A tryptophan on one of the target's helices, with a broad ring to lean against and a ring NH to donate a hydrogen bond, is the landmark of this site. The target is an HxlR-type helix-turn-helix domain-containing protein from Actinomycetes, and the binder is a 69-residue miniprotein. All structures and binding effects here come from computation, not from measurement.

Target: MSGTVGSRSGTIRYVTSDQGFLADCRARLAFDLLAHTWNAVVLWALREGPVRHGELRGRIGGISQKVLTETLRRLEFNGLVDRRAHGGAPPRVEYELTPLGRTLLPAIDAVGAWAFEHGDDVLAAQDRHGHPRGHAATDGSAGAPSPDRPGGRG

Starting binder: SRERERRREIARFAAFAQLQAEEIFREEGIRTITLDLDGYKVRYEADGDARNTEETRESMRRFRREAKQ

Folding the sequences together gives this model.
């Protein structure tokens, strides 16, 4: 049984035209899509056409079947991915980007371009603040972690 | 050429995924992600445990919890 079509926390209502408008969740949706762990990876994997679940999982090493299924369901719920059953017995099921989902690819590429140009700088900054102990230090001069600090509340 | 442009697109996405891999490692507890990007295999490995602060993890957990609602 497929899940019902519903919205969390009730219906998002537009007051369209000249009646005024109400806040909606569009900004949150964009943020969720960029920040949620596997969303962009799955969307990107679908960029060149429809793909079956097993093929997606084969392309994304490390994702569990459960997490991939949940990710695809979320993307479908948000109107970004369609699930298509092709004729036959048993039916062949594929996933593909909707026109709306495809509009996110330029945003993903823009973030990717930024990451490509500056990602090493971000990682270097993280190493300075978190300390390099988690990976072999390049010369064995590991920065000492902070000693026991009394709780400093921000 | 088209091959050069495709490699650049793949490289840009691979860089994107590197920044996201740390979040995935932390949230899901896995240590390795391998992506097959049109025949290019890109591998990400967890850097170790020392990079994550409790405050950062709690903030990301809260964010993910709210995003799942």
């Amino acid at each position: 049984m497929s899940g019902t079509v519903g919205s969390r926390s009730g219906t998002i209502r537009y007051v369209t035209s000249d009646q005024g408008f109400l806040a909606d969740c569009r900004a949150r949706l964009a943020f969720d899509l960029l920040a949620h762990t596997w969303n962009a990876v799955v969307l990107w994997a679908l960029r060149e056409g429809p793909v079956r679940h097993g093929e997606l999982r084969g392309r994304i090493g490390g994702i569990s079947q459960k997490v991939l299924t949940e990710t695809l369901r979320r993307l479908e719920f948000n109107g970004l991915v369609d699930r298509r059953a092709h004729g036959g017995a048993p039916p062949r099921v594929e996933y593909e980007l909707t026109p709306l989902g495809r509009t996110l690819l330029p945003a993903i590429d823009a973030v990717g371009a930024w990451a490509f140009e500056h990602g090493d700088d971000v990682l270097a900054a993280q190493d300075r603040h978190g300390h390099p102990r988690g990976h072999a230090a390049t010369d064995g001069s590991a920065g000492a972690p902070s000693p026991d600090r009394p709780g400093g509340r921000g | 050429s088209r091959e050069r442009e495709r490699r650049r697109e793949i490289a840009r996405f691979a860089a994107f995924a590197q920044l996201q891999a740390e979040e995935i490692f932390r949230e899901e507890g896995i240590r390795t992600i391998t992506l097959d990007l049109d025949g290019y295999k890109v591998r990400y490995e967890a850097d170790g445990d020392a990079r994550n602060t409790e405050e950062t993890r709690e903030s990301m957990r809260r964010f993910r919890r709210e995003a799942k609602q």

That tryptophan is the target's Trp38. In the starting model, the binder's first helix lies across the target's helices, from Trp38 and Trp44 to Phe116, while its first strand pairs with the backbone of target Arg59 and Gly61. Each mutant is compared with the working design, the best sequence so far.

## Mutant 1: E22D, L35N

Binder Glu22, in the first helix, grazes target Gln126, and Leu35, in the first strand, rests against target Ile60. The predicted effect is strongly unfavorable for binding, and the starting sequence stays.

No reliable pose emerges. Putting a polar amide against a hydrocarbon side chain is a plausible cause, though aspartate also suits helices less well than glutamate.

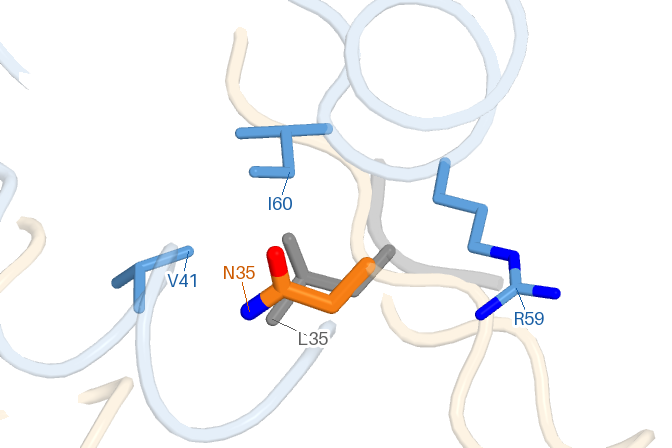
L35N near target Val41, Arg59 and Ile60, with the old side chain gray, the new one orange and target residues blue. Dashes in these pictures mark polar contacts in a single prediction; the description keeps to bonds found in a majority of the models.

## Mutant 2: I10L, E23G, L35H

Binder Ile10 and Glu23, in the first helix, touch target Trp44 and Thr37 respectively, and Leu35 meets target Ile60. Binding-wise, the variant is predicted to be badly impaired, and it is dropped.

Again the binder has no dependable placement. Both polar replacements of Leu35 accompany this result, suggesting a need for a hydrophobic residue, but glycine could also loosen the helix.

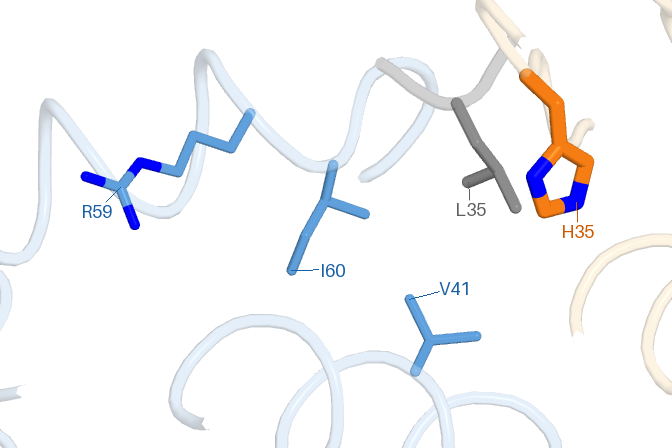
L35H beside target Val41, Arg59 and Ile60.

## Mutant 3: I33P, L37F

In the binder's strand, Ile33 leans on target Trp38 and Leu37 on target Trp44. Computed against the working design, the outcome is sharply negative for binding, so neither edit is kept.

The pose is too uncertain to read. Proline lacks a backbone NH and may distort the strand, while phenylalanine may crowd Trp44.

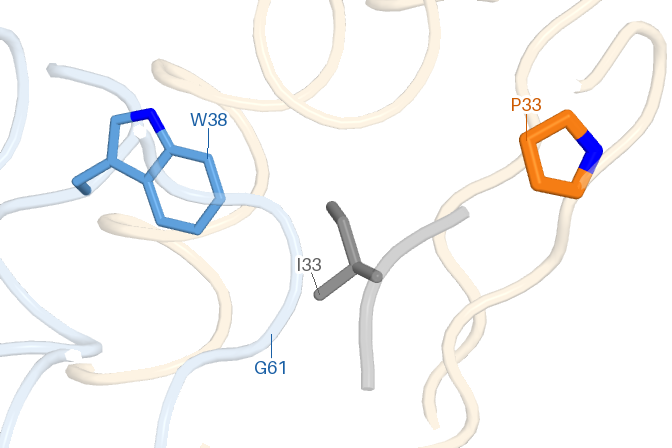
I33P near target Trp38 and Gly61, with the variant laid onto the earlier design's pose.

## Mutant 4: F16N, T32E, D36Q

Binder Phe16, in the first helix, covers target Ala40, Val111 and Gly112. In the strand, Thr32 brushes target Gly61 and Gly62, and Asp36 pairs with target Arg59 through the backbone. The predicted effect on binding is highly unfavorable, and the mutant is discarded.

The pose shifts, but both strand positions keep their contacts. Asn16 hydrogen-bonds to the backbone of target Ile108 and loses Ala40. A small amide probably cannot replace a ring on this nonpolar patch.

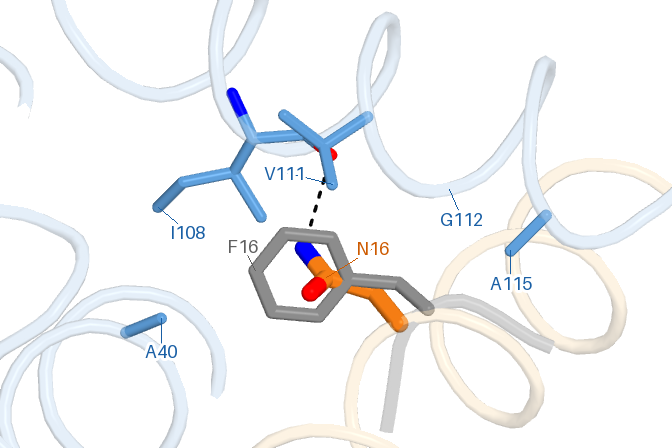
F16N among target Ala40, Ile108, Val111, Gly112 and Ala115.

## Mutant 5: I10L, F63L, A67Y

Binder Ile10 touches target Trp44, while Phe63 and Ala67, in the second helix, have no lasting target contact. In the prediction, binding is essentially unchanged, and the working design stands.

Leu10 still meets Trp44, so either aliphatic side chain seems acceptable. Tyr67 reaches target Phe116 and Leu63 skims it, but in the shifted pose binder Arg12 loses that ring and Phe13 loses target Ala40. Gains and losses may cancel.

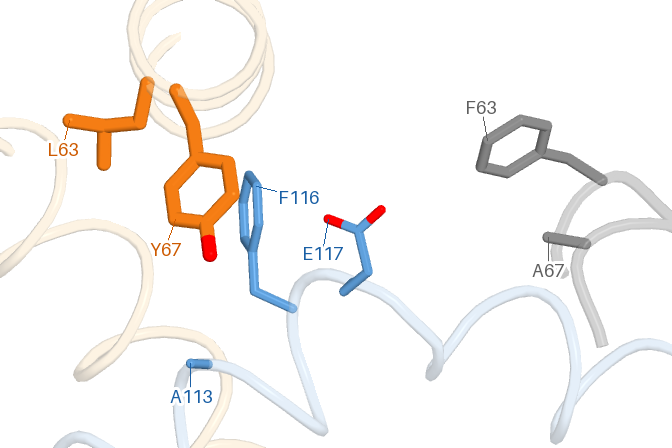
A67Y and F63L near target Ala113, Phe116 and Glu117, with the old binder laid onto the new pose.

## Mutant 6: Q20L, R64Y

Binder Gln20, in the first helix, lightly touches target Leu34 through Thr37, and Arg64, in the second, has no steady partner. The computed outcome is positive for binding, and this becomes the working design.

As the pose shifts, Leu20 settles against target Ala35, while Tyr64 contacts target Phe116 and hydrogen-bonds to its backbone. Both plausibly bury nonpolar surface, but their contributions cannot be separated.

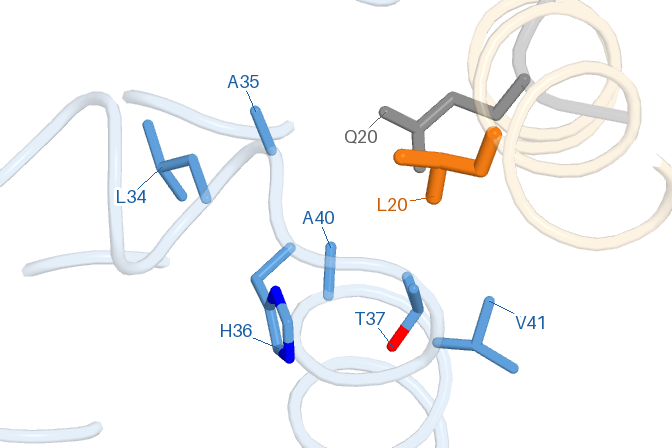
Q20L beside target Leu34, Ala35, His36, Thr37, Ala40 and Val41.

## Mutant 7: R6H, R12S

In the binder's first helix, Arg6 forms a salt bridge with target Glu48. Arg12 forms one with target Asp109 and lies across Gly112, Ala113 and Phe116. The predicted effect is very unfavorable for binding, and both arginines stay.

The binder moves and both bridges vanish. His6 only grazes target Arg47 and Glu48, and Ser12 hydrogen-bonds to the backbone of target Asp109 and Ala113 but covers only Gly112. Lost charge pairing and lost bulk probably add up.

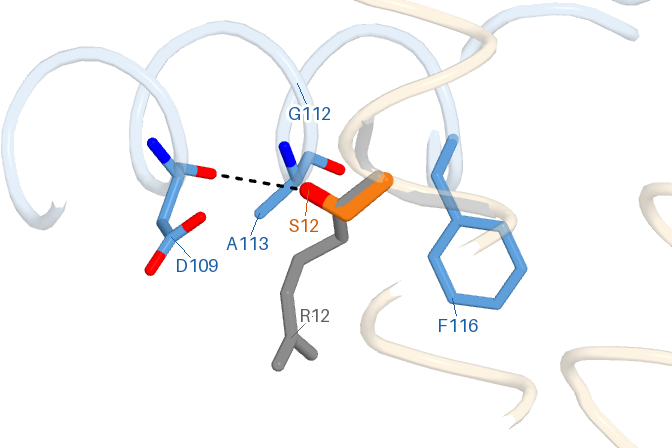
R12S near target Asp109, Gly112, Ala113 and Phe116, with the old binder laid onto the new pose.

## Mutant 8: E22Q

Binder Glu22 has no persistent target contact in the working design. Binding-wise, the variant is predicted to be improved, and Gln22 is carried forward.

Gln22 has no steady partner either, and in the shifted pose binder Arg12 loses target Phe116. The contacts do not explain the gain. Removing a negative charge may help near a target helix bearing Asp120 and Asp127.

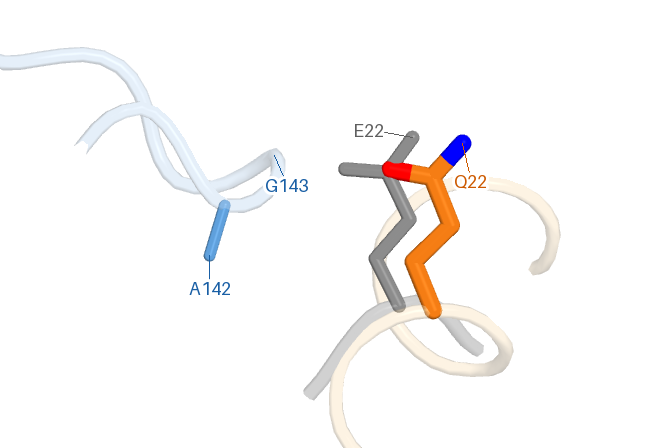
E22Q with target Ala142 and Gly143.

## Mutant 9: E23R, K68R

Binder Glu23 skims target Thr37, and Lys68, at the end of the second helix, makes no regular contact. Against the working design, the computed outcome is negative for binding, and the pair is set aside.

The pose shifts, and Arg23 brushes target Ala35 and Thr37. Arg68 lies against target Phe116, forms a salt bridge with Glu117 and hydrogen-bonds to the backbone of both. These added contacts leave the decline unexplained.

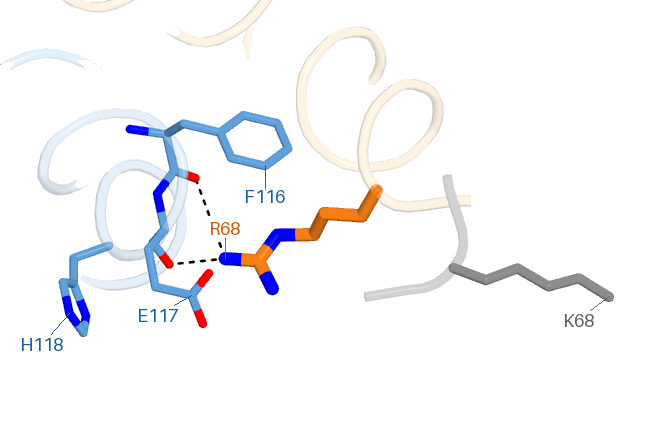
K68R near target Phe116, Glu117 and His118, with the old binder laid onto the new pose.

## Mutant 10: L19F, T34V, Y64L

Binder Leu19 grazes target Ala115, Thr34 pairs with the backbone of target Gly61, and Tyr64 now lacks a steady contact. The predicted effect is neutral for binding, so nothing is adopted.

In a shifted pose, Phe19 finds no partner and Leu64 meets target Phe116. Val34 keeps the Gly61 hydrogen bond, as expected for a main-chain interaction and another strand-friendly, β-branched residue.

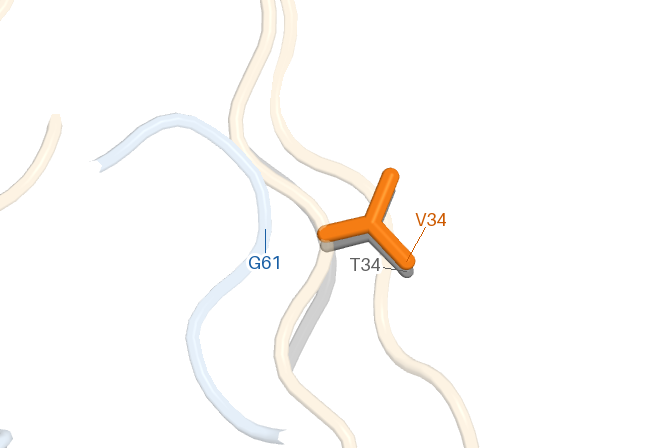
T34V beside target Gly61.

## Mutant 11: K68R

Binder Lys68 has no stable hold on the target. Modelled binding is about unchanged, and the lysine stays.

Arg68 makes no lasting contact either, while the pose shifts and binder Asp38 loses its salt bridge to target Arg47. Since this edit is neutral alone, suspicion in mutant 9 falls on E23R or on the combination.

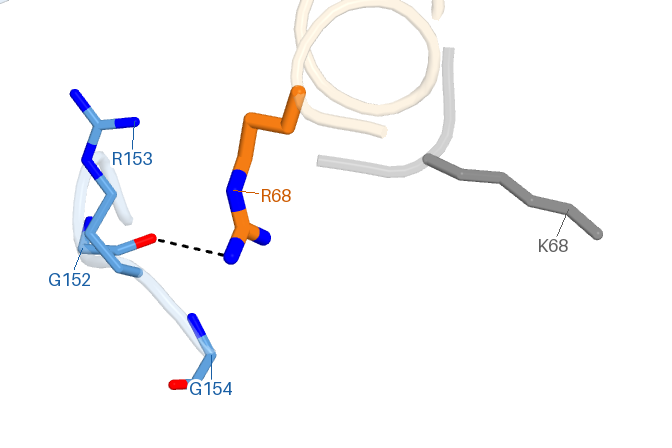
K68R with target Gly152, Arg153 and Gly154, the old binder laid onto the new pose.

## Mutant 12: R12Y, T32A, Y64R

Binder Arg12 bridges to target Asp109 and covers Gly112 and Ala113, Thr32 brushes target Gly61 and Gly62, and Tyr64 is without a partner. The computed outcome is flat for binding, and the working design remains.

Tyr12 gives up the bridge but spans target Gly112, Ala113 and Phe116, while Ala32 skims Gly62. Arg64 contacts target Phe116 and bridges to Asp120, which may offset a loss. Compared with serine, tyrosine suggests that bulk is useful at position 12.

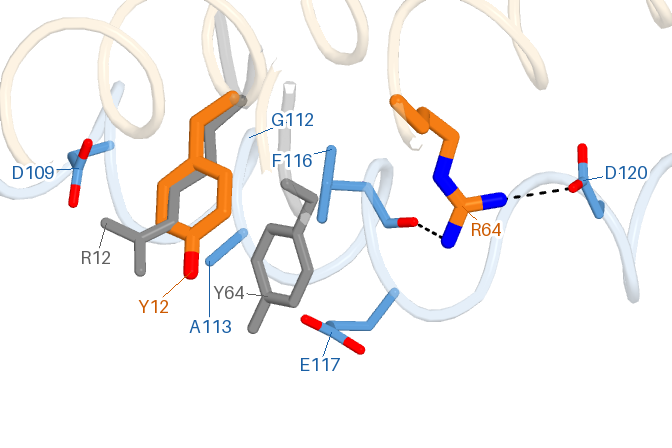
R12Y and Y64R near target Asp109, Gly112, Ala113, Phe116, Glu117 and Asp120.

## Mutant 13: D49N, Y64R, K68R

Binder Asp49, in a loop, and Tyr64 and Lys68, in the second helix, all lack steady target contacts. The predicted effect is strongly favorable for binding, and all three edits enter the working design.

Asn49 touches target His131, and both arginines lie against target Phe116. Binder Arg12 regains Phe116, and Gln18 and Leu19 reach target Leu123, although Glu9 loses its bridge to target Arg47. Neither arginine edit came with a gain before, so D49N or the combination may be responsible, perhaps by making the binder more positive beside an acidic helix.

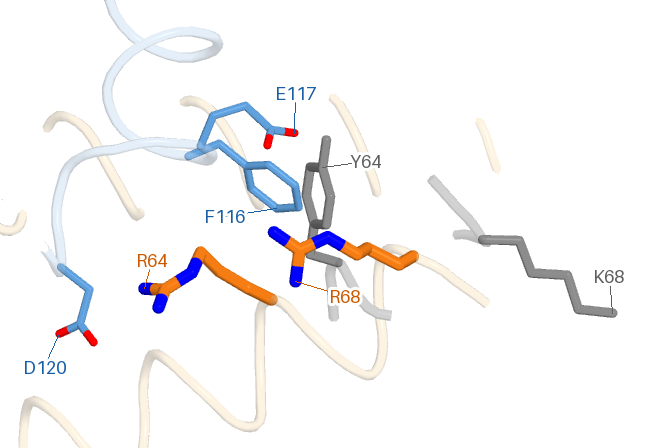
Y64R and K68R near target Phe116, Glu117 and Asp120.

## Mutant 14: E28K, D38P, R51H

Binder Glu28, in the first helix, hydrogen-bonds to target Trp38 and touches Val67. In the binder's loops, Asp38 bridges to target Arg47 close to the like-charged Glu48, and Arg51 hydrogen-bonds to the backbone of target Gln126. Binding-wise, the variant is predicted to be impaired, and it is not kept.

Lys28 loses contact, Pro38 rests on target Trp44 and Arg47, and His51 touches Gln126 without the hydrogen bond. Each edit removes a polar interaction, so any could contribute.

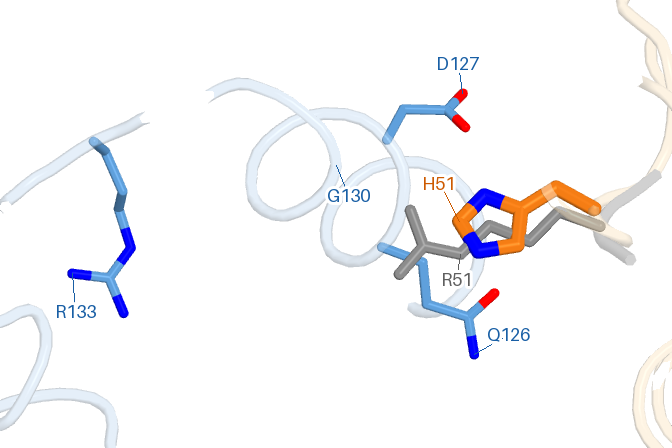
R51H near target Gln126, Asp127, Gly130 and Arg133.

## Mutant 15: L20K, D36E, A67S

Binder Leu20 sits against target Ala35, Asp36 pairs with and leans on target Arg59, and Ala67 grazes target Phe116. The computed outcome is heavily negative for binding, so the working design holds.

Lys20 hydrogen-bonds to the backbone of Ala35 and touches target Thr37, Glu36 retains only the backbone pairing, and Ser67 changes little. Binder Phe13 loses target Ala40, and Gln22 and Arg51 lose contacts with target Gln126. A charge at the fairly nonpolar site of Leu20 may unseat the helix.

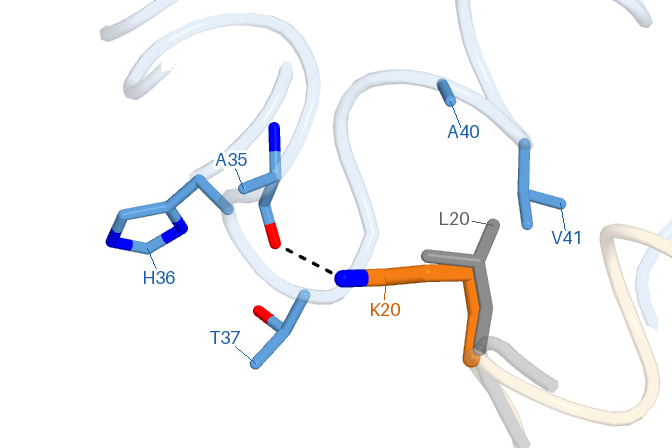
L20K among target Ala35, His36, Thr37, Ala40 and Val41.

## Mutant 16: E28M, G48S, R57K

Binder Glu28 hydrogen-bonds to target Trp38, and Gly48, in a loop, has no steady contact. Arg57, in the second helix, bridges to target Asp120 and Asp127 and lies on Leu123. The predicted effect is markedly unfavorable for binding, and the edits are rejected.

Met28 touches target Trp38 and Val67 without the hydrogen bond, while Ser48 and Lys57 have no partners. The pose shifts, and the first helix releases target Leu123 and Gln126. Lysine keeps the charge but may not match arginine's reach and broad bonding group, though no edit is isolated.

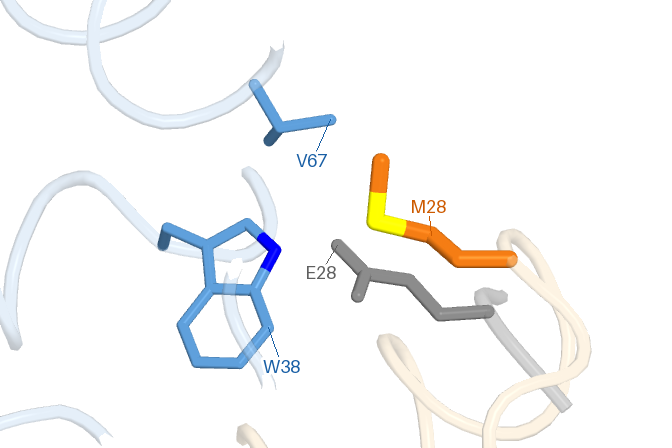
E28M beside target Trp38 and Val67.

## The resulting design

Mutant 13 is the best overall, with a confidently modelled interface and far better predicted binding than the start. It carries Q20L, E22Q, D49N and K68R, with position 64 back at arginine.

Final binder: SRERERRREIARFAAFAQLLAQEIFREEGIRTITLDLDGYKVRYEADGNARNTEETRESMRRFRREARQ

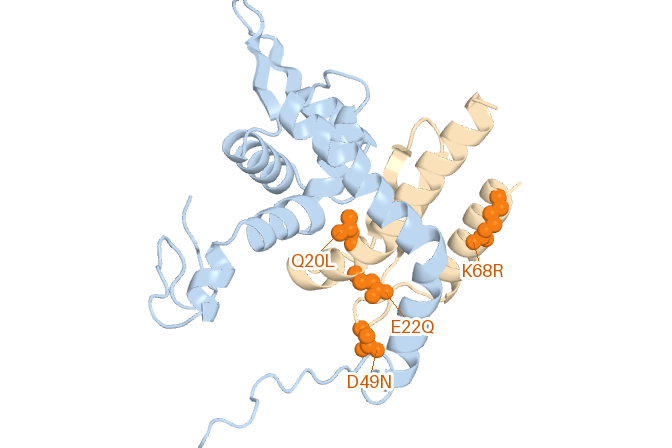
The final complex, with the target pale blue, the binder pale orange and side chains that differ from the start as orange spheres.

## What this target wants

The predictions favor a hydrophobic core of contacts. Binder Phe13 and Phe16 cover the patch around target Ala40 and Ile108, and Leu20 meets Ala35. Aliphatic residues at binder positions 10 and 37 face target Trp44, those at 24, 30 and 33 surround Trp38, and Leu35 meets Val41 and Ile60. Binder positions 34 and 36 supply backbone pairing with target Gly61 and Arg59.

Around that core, the models favor a hydrogen-bond acceptor at binder position 28 for target Trp38, a large side chain at 12, and neutral amides at 22 and possibly 49. Binder Arg57 and Arg61 answer the acidic surface around target Asp120, while Arg64 and Arg68 lie against Phe116.

The predictions argue against polar residues at binder positions 16, 20 and 35, proline in the strand, and shortening the arginines at 6, 12 and 57. Most of these cautions rest on combined edits, so they remain inferences.